The site on the VOC domain-containing protein from Paenibacillus wynnii posed a problem of mixed chemistry. Its helices presented aromatic and aliphatic side chains beside charged and polar ones, while nearby loops offered backbone groups for hydrogen bonding. A binder had to cover the nonpolar surface without stranding those polar groups. All structures and outcomes described here were predicted in silico from modelled interfaces, and none was measured.

Target sequence: MLRVATVEIPVTDLDESISWYSKYLGTTILTKTNHTAMLTCSTTNSPGNPTLYLVETSDNERLSFRSSHTGITHSVIDFYVPDLESFHAFLAENGVQVSPLHLFPDTKGLGGFGFSDSSGNSFGATNIVHS

Starting binder, a 120-residue nanobody (VHH): EVQLVESGGGLVQPGGSLRLSCTTSTSSFRILITGWYRQAPGKQRELVASIFSDGSTNYADSMKGRFTISRDNARNTVFLEMNNLTTEDTAVYYCNAPGFTEEGYFKSYWGQGTQVTVSS

Predicted starting complex, target first:
């Protein structure tokens, strides 16, 4: 079955970014070179969980895009976080740039928010399950 | 399943000192950070200090120089040393431990709190 194996993420400072991802996303290092690091979010073997591949670069492009039809900036990657409110509070209280927590009415707390890593990549967090 | 047990609160005079402890009960939960928070009557809960698993620390600006957070890894205990206490430090102090399960799910656990009262 075809599946997402790895997401590649441009970062400004590799060692700083390894620390950031460990502190806020709970990643651990699978492999590291002088300018790259392969990270995992899980200590168990889960084929549905892609690895995160940090690539140090002086390039200014970061993970986000703007819809030309709406003008809205989109994150490229959304993380699944069941305890969304606690994660939002954790990130906000520790100085991570976050958007407001948005919960959909009549969904018993389903929603999401956006956040950025230390290199300027834009991500989302959601407790919505897409089966 | 994760239990956080706070201790060390009590009554102290202004200018006094206290040492709070927070002990965690489990090894299967990957704690990212342990934080001390406080909540005074009628006020919002606020961060006091935090310490990451790698030993790096963070302090609220108003606490710098008076409070020290530290960790004893052998005892799974995080300490908050509070010096030069004033009546404005009177609050319930809570420890909090956000982290990840082995499956990769984020969880955040709170202790029940310990009362600190600064009164002459």
């Amino acid at each position: 079955m075809l599946r997402v194996a790895t997401v590649e993420i441009p970062v400004t400072d590799l060692d700083e970014s390894i620390s950031w991802y460990s502190k806020y996303l709970g990643t651990t290092i699978l492999t590291k070179t002088n300018h790259t690091a392969m990270l995992t979010c899980s200590t168990t073997n889960s084929p549905g969980n892609p690895t995160l591949y940090l690539v140090e670069t002086s390039d200014n492009e970061r993970l986000s895009f703007r819809s030309s039809h709406t003008g809205i900036t989109h994150s490229v990657i959304d993380f699944y976080v069941p305890d969304l409110e606690s994660f939002h509070a954790f990130l906000a209280e520790n100085g991570v740039q976050v958007s407001p927590l948005h919960l959909f009415p009549d969904t018993k707390g389903l929603g999401g928010f956006g956040f950025s890593d230390s290199s300027g990549n834009s991500f989302g967090a959601t407790n919505i399950v897409h089966s | 399943e994760v239990q956080l047990v706070e201790s060390g609160g009590g009554l102290v005079q202004p200018g006094g000192s206290l040492r709070l402890s927070c002990t965690t009960s489990t090894s299967s939960f990957r704690i990212l950070i342990t934080g001390w928070y406080r909540q005074a009557p009628g006020k919002q809960r606020e961060l006091v200090a935090s310490i990451f698993s790698d030993g790096s620390t963070n302090y609220a600006d108003s606490m710098k120089g008076r409070f020290t957070i530290s960790r004893d890894n052998a005892r799974n205990t995080v300490f908050l040393e509070m010096n030069n206490l004033t009546t404005e430090d009177t609050a319930v102090y809570y420890c909090n431990a956000p982290g990840f399960t082995e499956e990769g799910y984020f969880k955040s656990y709170w202790g029940q709190g310990t009362q600190v009262t600064v009164s002459s």

Residues are numbered sequentially along each chain, not by an antibody scheme. In the starting model, binder Leu32, Ile33, Pro98 and Phe106 gathered around target Phe90, and framework Tyr37 hydrogen-bonded to target Glu93. The binder's CDR2 met target Lys23 and Tyr24, while its Arg30 and Glu102 bonded to the target's loops. Each variant was made from, and compared with, the best design so far, called the incumbent.

## Variant 1

Tyr105→Phe in CDR3 left predicted binding essentially unchanged. Either ring rested against target Tyr80 and Pro82, which suggested that the aromatic surface made this contact and the hydroxyl added little. Tyr105 was retained.

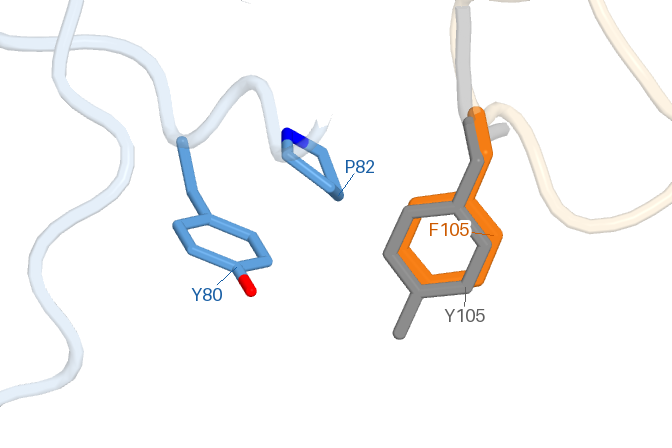
Tyr105→Phe beside target Tyr80 and Pro82, with the old side chain in gray, the new one in orange and target residues in blue. Dashes in these pictures mark polar contacts in a single prediction; a bond that most other predictions lack is treated as absent in the text.

## Variant 2

With Pro98→Phe in CDR3, the nanobody was expected to be a much weaker binder. The compact proline had lain against target Phe90, but the variant could not be placed reliably on the target. A bulky ring probably did not fit among the binder side chains already surrounding Phe90. The edit was discarded.

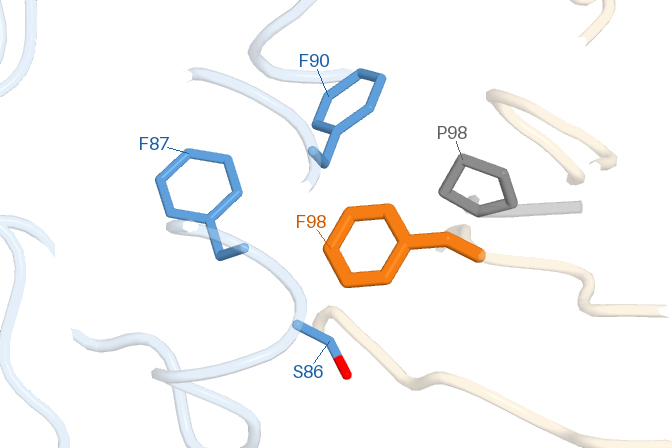
Pro98→Phe with target Ser86, Phe87 and Phe90.

## Variant 3

Ser108→Gly, late in CDR3, sharply reduced predicted binding and was rejected. The serine had only grazed target Asp83 and Ser86, yet no dependable complex emerged without it. Such slight contacts did not explain the loss; glycine may have loosened the loop carrying binder Phe106.

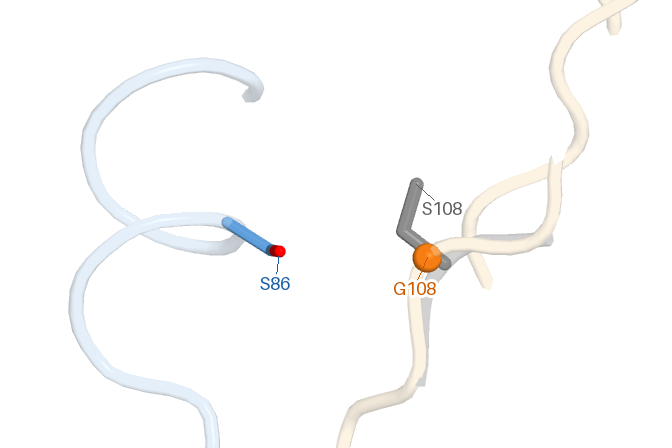
Ser108→Gly near target Ser86.

## Variant 4

Ile33→Val in CDR1, Ser50→Ala in CDR2 and Glu103→Leu in CDR3 together reduced predicted binding. Ile33 had leaned on target Phe90, whereas Ser50 had merely brushed target Asn94, and Glu103 target Ser42 and Thr44. The variant's binding mode was uncertain. Shortening a side chain at Phe90 or removing polar groups beside polar neighbours could each have been costly, but the effects were inseparable. None of the edits was kept.

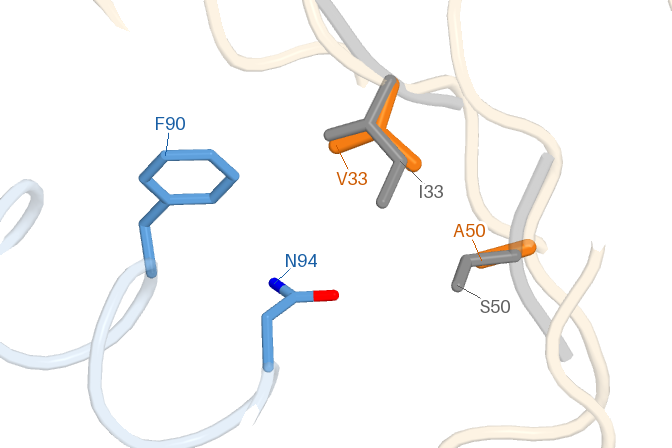
Ile33→Val and Ser50→Ala with target Phe90 and Asn94.

## Variant 5

Combining Arg30→Asn in CDR1, Phe52→Thr in CDR2 and Glu102→Pro in CDR3 gave a design expected to be a weaker binder, and the incumbent stood. Arg30 had hydrogen-bonded to the backbone of target Gly26 and Cys41 and lain along Thr43. Phe52 had covered target Lys23 and Tyr24, and Glu102 had formed backbone hydrogen bonds with target Ser42 and Thr43.

The model did not settle on a convincing arrangement. Asparagine lacks arginine's reach, threonine offers less surface than phenylalanine, and proline has no backbone NH, so any of the edits could have contributed.

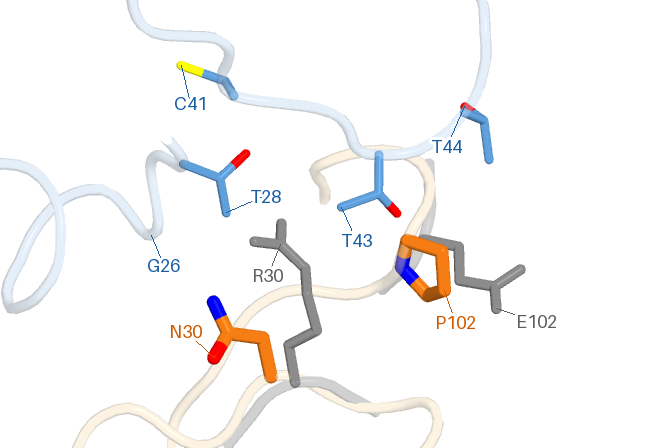
Glu102→Pro and Arg30→Asn near target Gly26, Cys41, Thr43 and Thr44.

## Variant 6

Ser50→Ala and Ser56→Leu in CDR2, with Ser108→Asn in CDR3, lowered predicted binding and were not adopted. Leucine could not reproduce the hydrogen bond from Ser56 to target Lys23 and only skimmed that residue. Ala50 lost the faint contact with target Asn94, and Asn108 kept a marginal one with target Ser86 but not Asp83. The missing hydrogen bond was a plausible cause, although it was not tested alone.

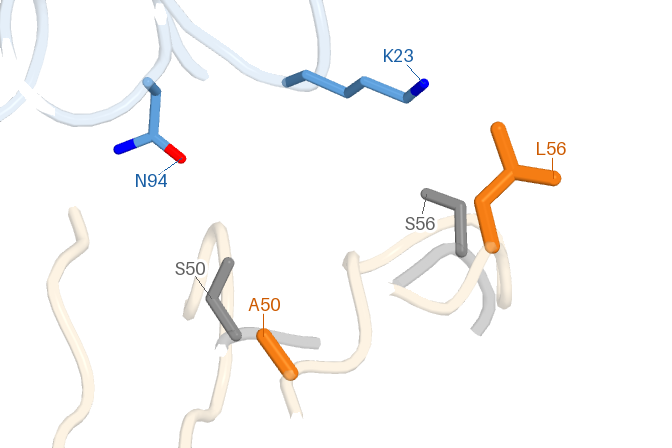
Ser56→Leu and Ser50→Ala with target Lys23 and Asn94.

## Variant 7

After Phe106→Pro in CDR3, predicted binding was greatly reduced. The phenylalanine had sat against Ser86, Phe87 and Phe90 on a target helix, and the proline variant had no well-defined position on the target. Proline both removed the aromatic ring and constrained the backbone, and either might have been responsible. Phe106 stayed.

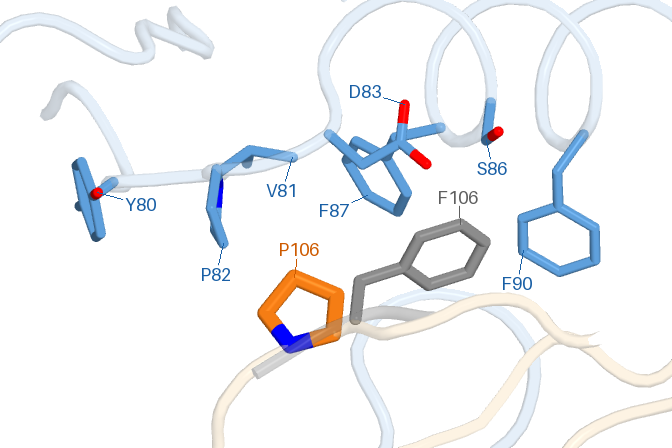
Phe106→Pro with target residues including Val81, Ser86, Phe87 and Phe90.

## Variant 8

Phe106→Leu, at the same CDR3 position, was expected to make a far weaker binder and was dropped. Leucine preserved hydrophobicity without proline's backbone constraint, yet the modelled complex was again unreliable. The patch formed by target Ser86, Phe87 and Phe90 therefore seemed to need the size or flat face of an aromatic ring.

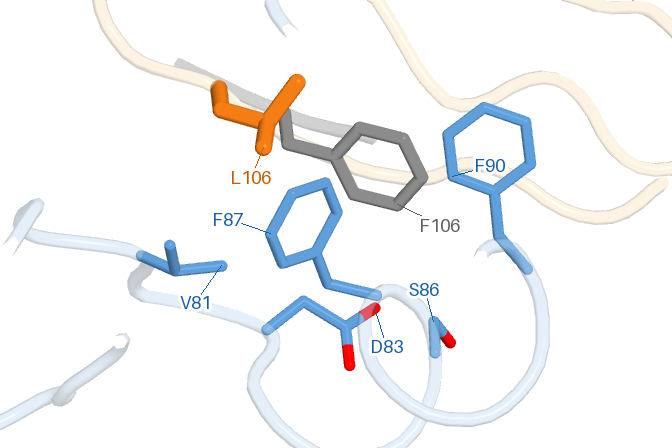
Phe106→Leu with target Val81, Asp83, Ser86, Phe87 and Phe90.

## Variant 9

Phe100→Asn in CDR3 made no appreciable difference to predicted binding. The ring's packing against target Leu25 and Gly26 gave way to a hydrogen bond with the Leu25 backbone. Elsewhere, binder Phe52 gained contact with target Asn94, and binder Phe106 with target Val81. The gains apparently offset the lost packing, at a spot able to accept either chemistry. The incumbent kept Phe100.

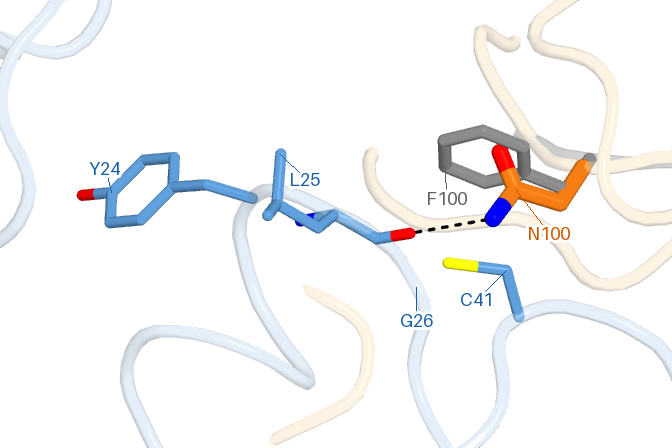
Phe100→Asn beside target Tyr24, Leu25, Gly26 and Cys41.

## Variant 10

Ile33→Phe in CDR1 improved predicted binding, and this variant became the incumbent. Isoleucine had engaged only target Phe90, whereas phenylalanine extended to Asn94, one helical turn further along. Binder Phe52 also came into contact with both residues. The larger side chain appeared to fill out the interface along this helix.

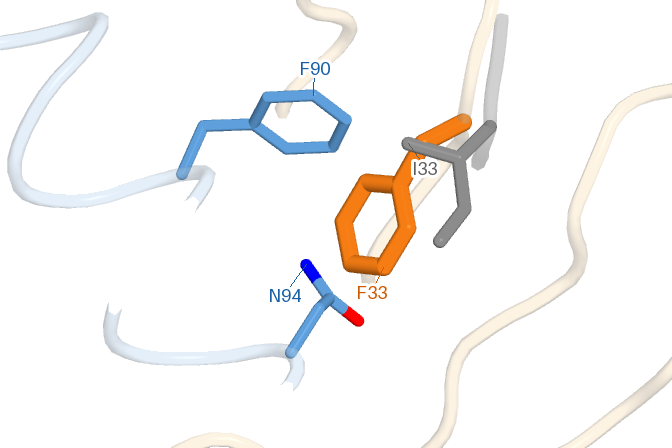
Ile33→Phe against target Phe90 and Asn94.

## Variant 11

With Ser28→Gly in CDR1, predicted binding was effectively unchanged. Neither residue made a lasting contact with the target, consistent with a position outside the interface. Ser28 was left in place.

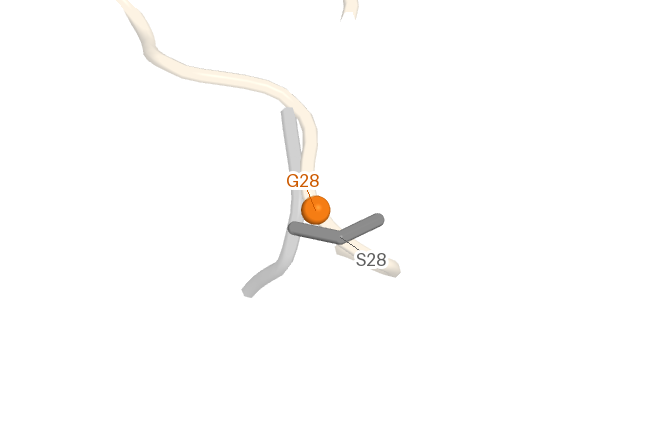
Ser28→Gly, with no target residue close enough to be drawn.

## Variant 12

Phe33→Arg and Thr34→Ile in CDR1, together with Glu103→Asp in CDR3, yielded a design expected to be a stronger binder. All three edits were carried forward. Arg33 gave up the packing against target Asn94 but still lay on Phe90, and it formed a salt bridge with target Glu93. Position 34 had no persistent target contact before or after, while Asp103 lightly touched target Thr44, where Glu103 in the incumbent had made no stable contact.

Arginine seemed well matched to an aromatic residue beside an acid, since it combines a long aliphatic stem with a positive tip. This variant alone could not apportion the credit, however.

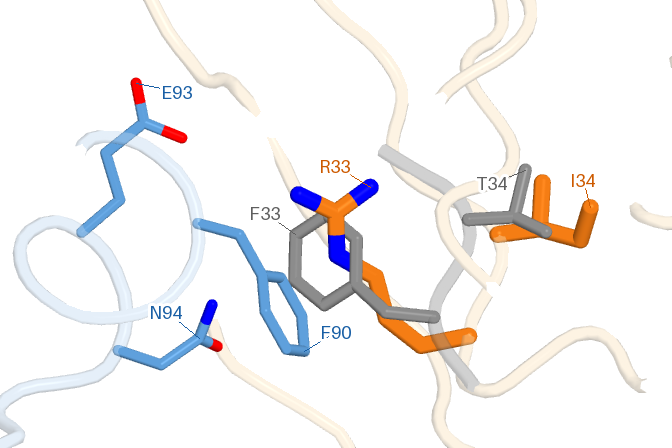
Phe33→Arg and Thr34→Ile with target Phe90, Glu93 and Asn94.

## Variant 13

Pro98→Ala in CDR3 left predicted binding about level, and the proline was retained. Alanine still touched target Phe90, although binder Leu32 lost its contact with that ring. Given the earlier result with phenylalanine, position 98 appeared to need a small side chain more than proline's rigidity.

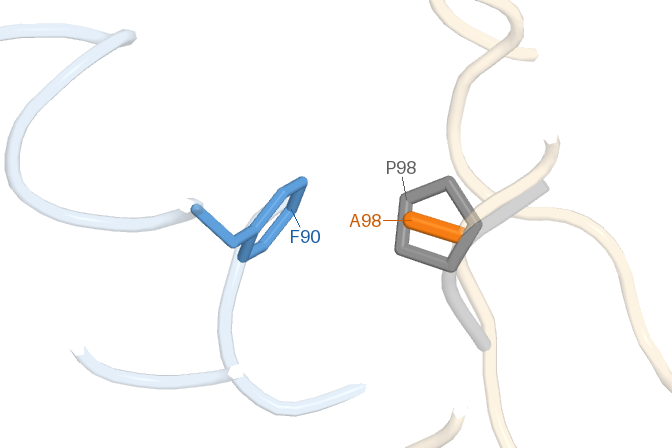
Pro98→Ala next to target Phe90.

## Variant 14

Phe106→Ile in CDR3 markedly reduced predicted binding and was set aside. The contacts with target Ser86, Phe87 and Phe90 were replaced by no trustworthy binding mode. Like leucine and proline, isoleucine is nonpolar but smaller and not aromatic, which reinforced the inference that hydrophobicity alone was insufficient here.

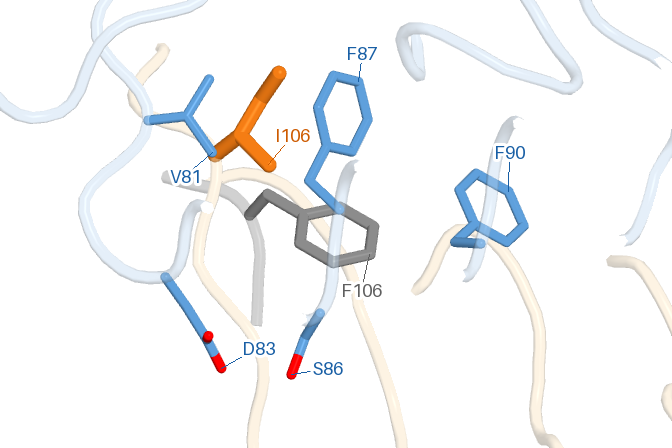
Phe106→Ile with target Val81, Asp83, Ser86, Phe87 and Phe90.

## Variant 15

Thr101→Asn in CDR3 improved predicted binding and gave a new incumbent. Threonine had made no consistent target contact, and asparagine only just reached target Thr43. Nearby, however, binder Asp103 gained a backbone hydrogen bond with target Ser46. The benefit was probably indirect: asparagine readily adopts turn conformations and may have helped seat CDR3 against the target loop.

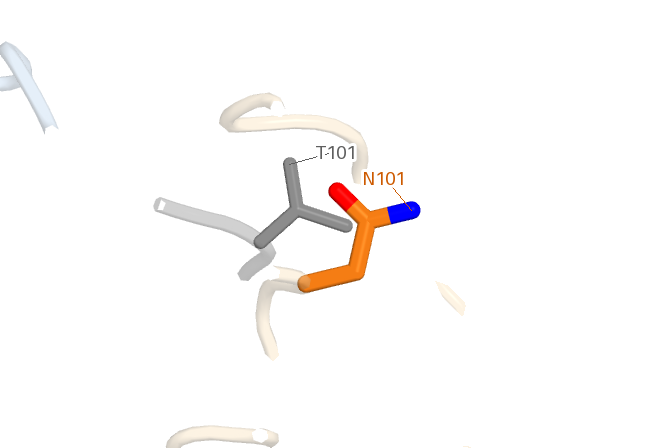
Thr101→Asn, with no target residue near enough to appear.

## Variant 16

Arg33→Ile restored the starting residue in CDR1, and the result was expected to be a much weaker binder. Both side chains rested on target Phe90, but the backbone hydrogen bond between binder Asp103 and target Ser46 disappeared with isoleucine. This single edit showed that the predictions strongly favored arginine over isoleucine in this background, and Arg33 was kept.

The salt bridge to target Glu93 was no longer evident in the incumbent, so its loss could not be assumed to be the cause. Greater reach, which phenylalanine also offered, or looser electrostatic attraction may have mattered.

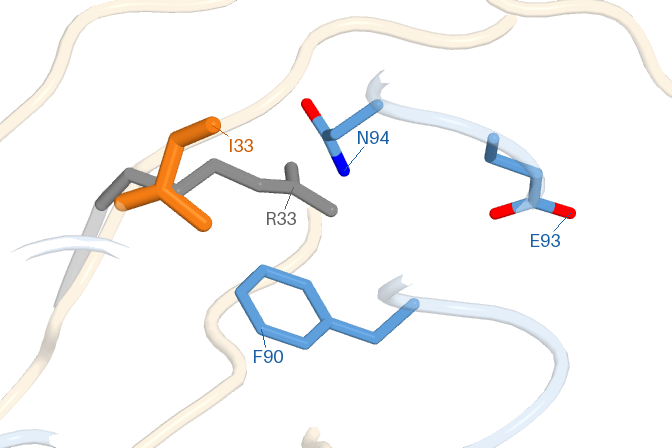
Arg33→Ile with target Phe90, Glu93 and Asn94.

## Variant 17

Upon Leu32→Phe in CDR1, predicted binding fell steeply. Leucine had nestled against target Phe90, whereas the variant's placement was left in doubt. The larger, rigid ring may have crowded the space between Phe90 and the target helix bearing Tyr24, even though the adjacent binder position had accepted phenylalanine. Leu32 remained.

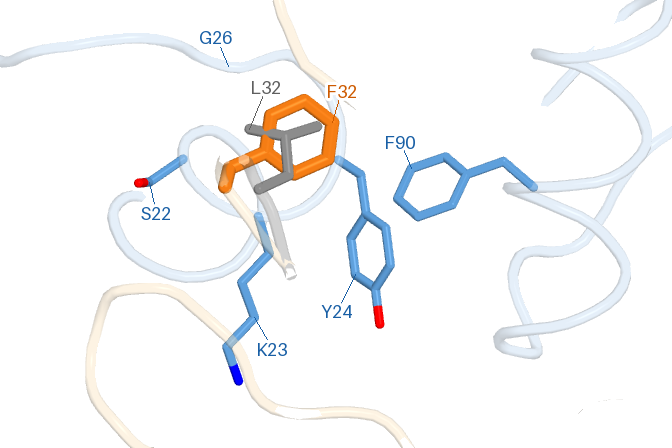
Leu32→Phe among target Ser22, Lys23, Tyr24, Gly26 and Phe90.

## Variant 18

Glu102→Tyr in CDR3 reduced predicted binding, and the incumbent was retained. Tyrosine preserved the backbone hydrogen bond with target Thr43 and added packing against it, but binder Asp103 lost its bond to target Ser46. The ring may have shifted the loop, costing more than the extra contact supplied.

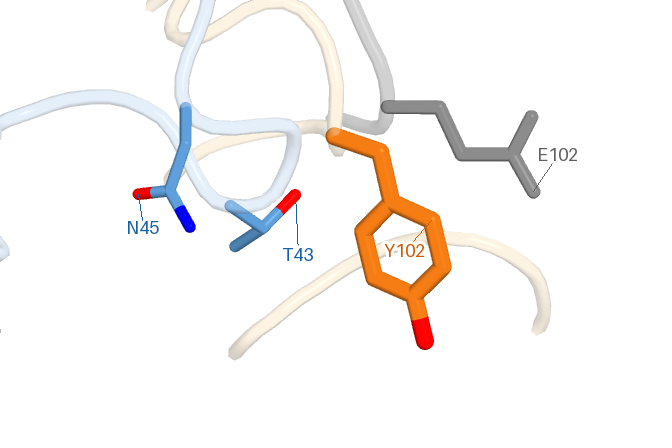
Glu102→Tyr beside target Thr43 and Asn45.

## Final design

The best design overall was variant 15, which carried Ile33→Arg, Thr34→Ile, Thr101→Asn and Glu103→Asp relative to the start. Its interface was modelled with confidence, and it was expected to be a far stronger binder than the starting nanobody.

Final sequence: EVQLVESGGGLVQPGGSLRLSCTTSTSSFRILRIGWYRQAPGKQRELVASIFSDGSTNYADSMKGRFTISRDNARNTVFLEMNNLTTEDTAVYYCNAPGFNEDGYFKSYWGQGTQVTVSS

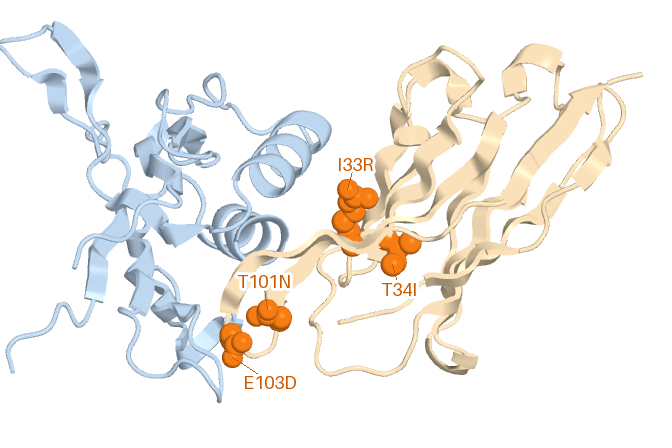
The whole final complex, with the target in pale blue, the binder in pale orange and side chains differing from the start as orange spheres.

## What the predictions favored

The predictions favored a closely fitted cluster around target Phe90. On the binder, this meant an aromatic ring at 106 that also covered target Ser86 and Phe87, leucine at 32, a small residue at 98, and a long side chain at 33. Both arginine and phenylalanine outperformed isoleucine at 33, although they were never compared in isolation.

Around this core, the modelled interface used binder Tyr37 against target Glu93, binder Phe52 and Ser56 at target Lys23 and Tyr24, and binder Arg30 at the backbone of target Gly26. These binder residues were never edited singly, so their individual importance remained uncertain. At the target's polar loop, the predictions favored binder Asn101, Glu102 and Asp103, an arrangement with backbone hydrogen bonds to target Thr43 and Ser46. There was more latitude at binder positions 105, where either ring served, 100, which accepted packing or hydrogen bonding, and 28.

The changes to avoid, by these predictions, were aliphatic residues or proline at binder position 106, phenylalanine at 32 or 98, a return to isoleucine at 33, glycine at 108 and tyrosine at 102. Added nonpolar bulk was favored only where the site appeared to have room for it.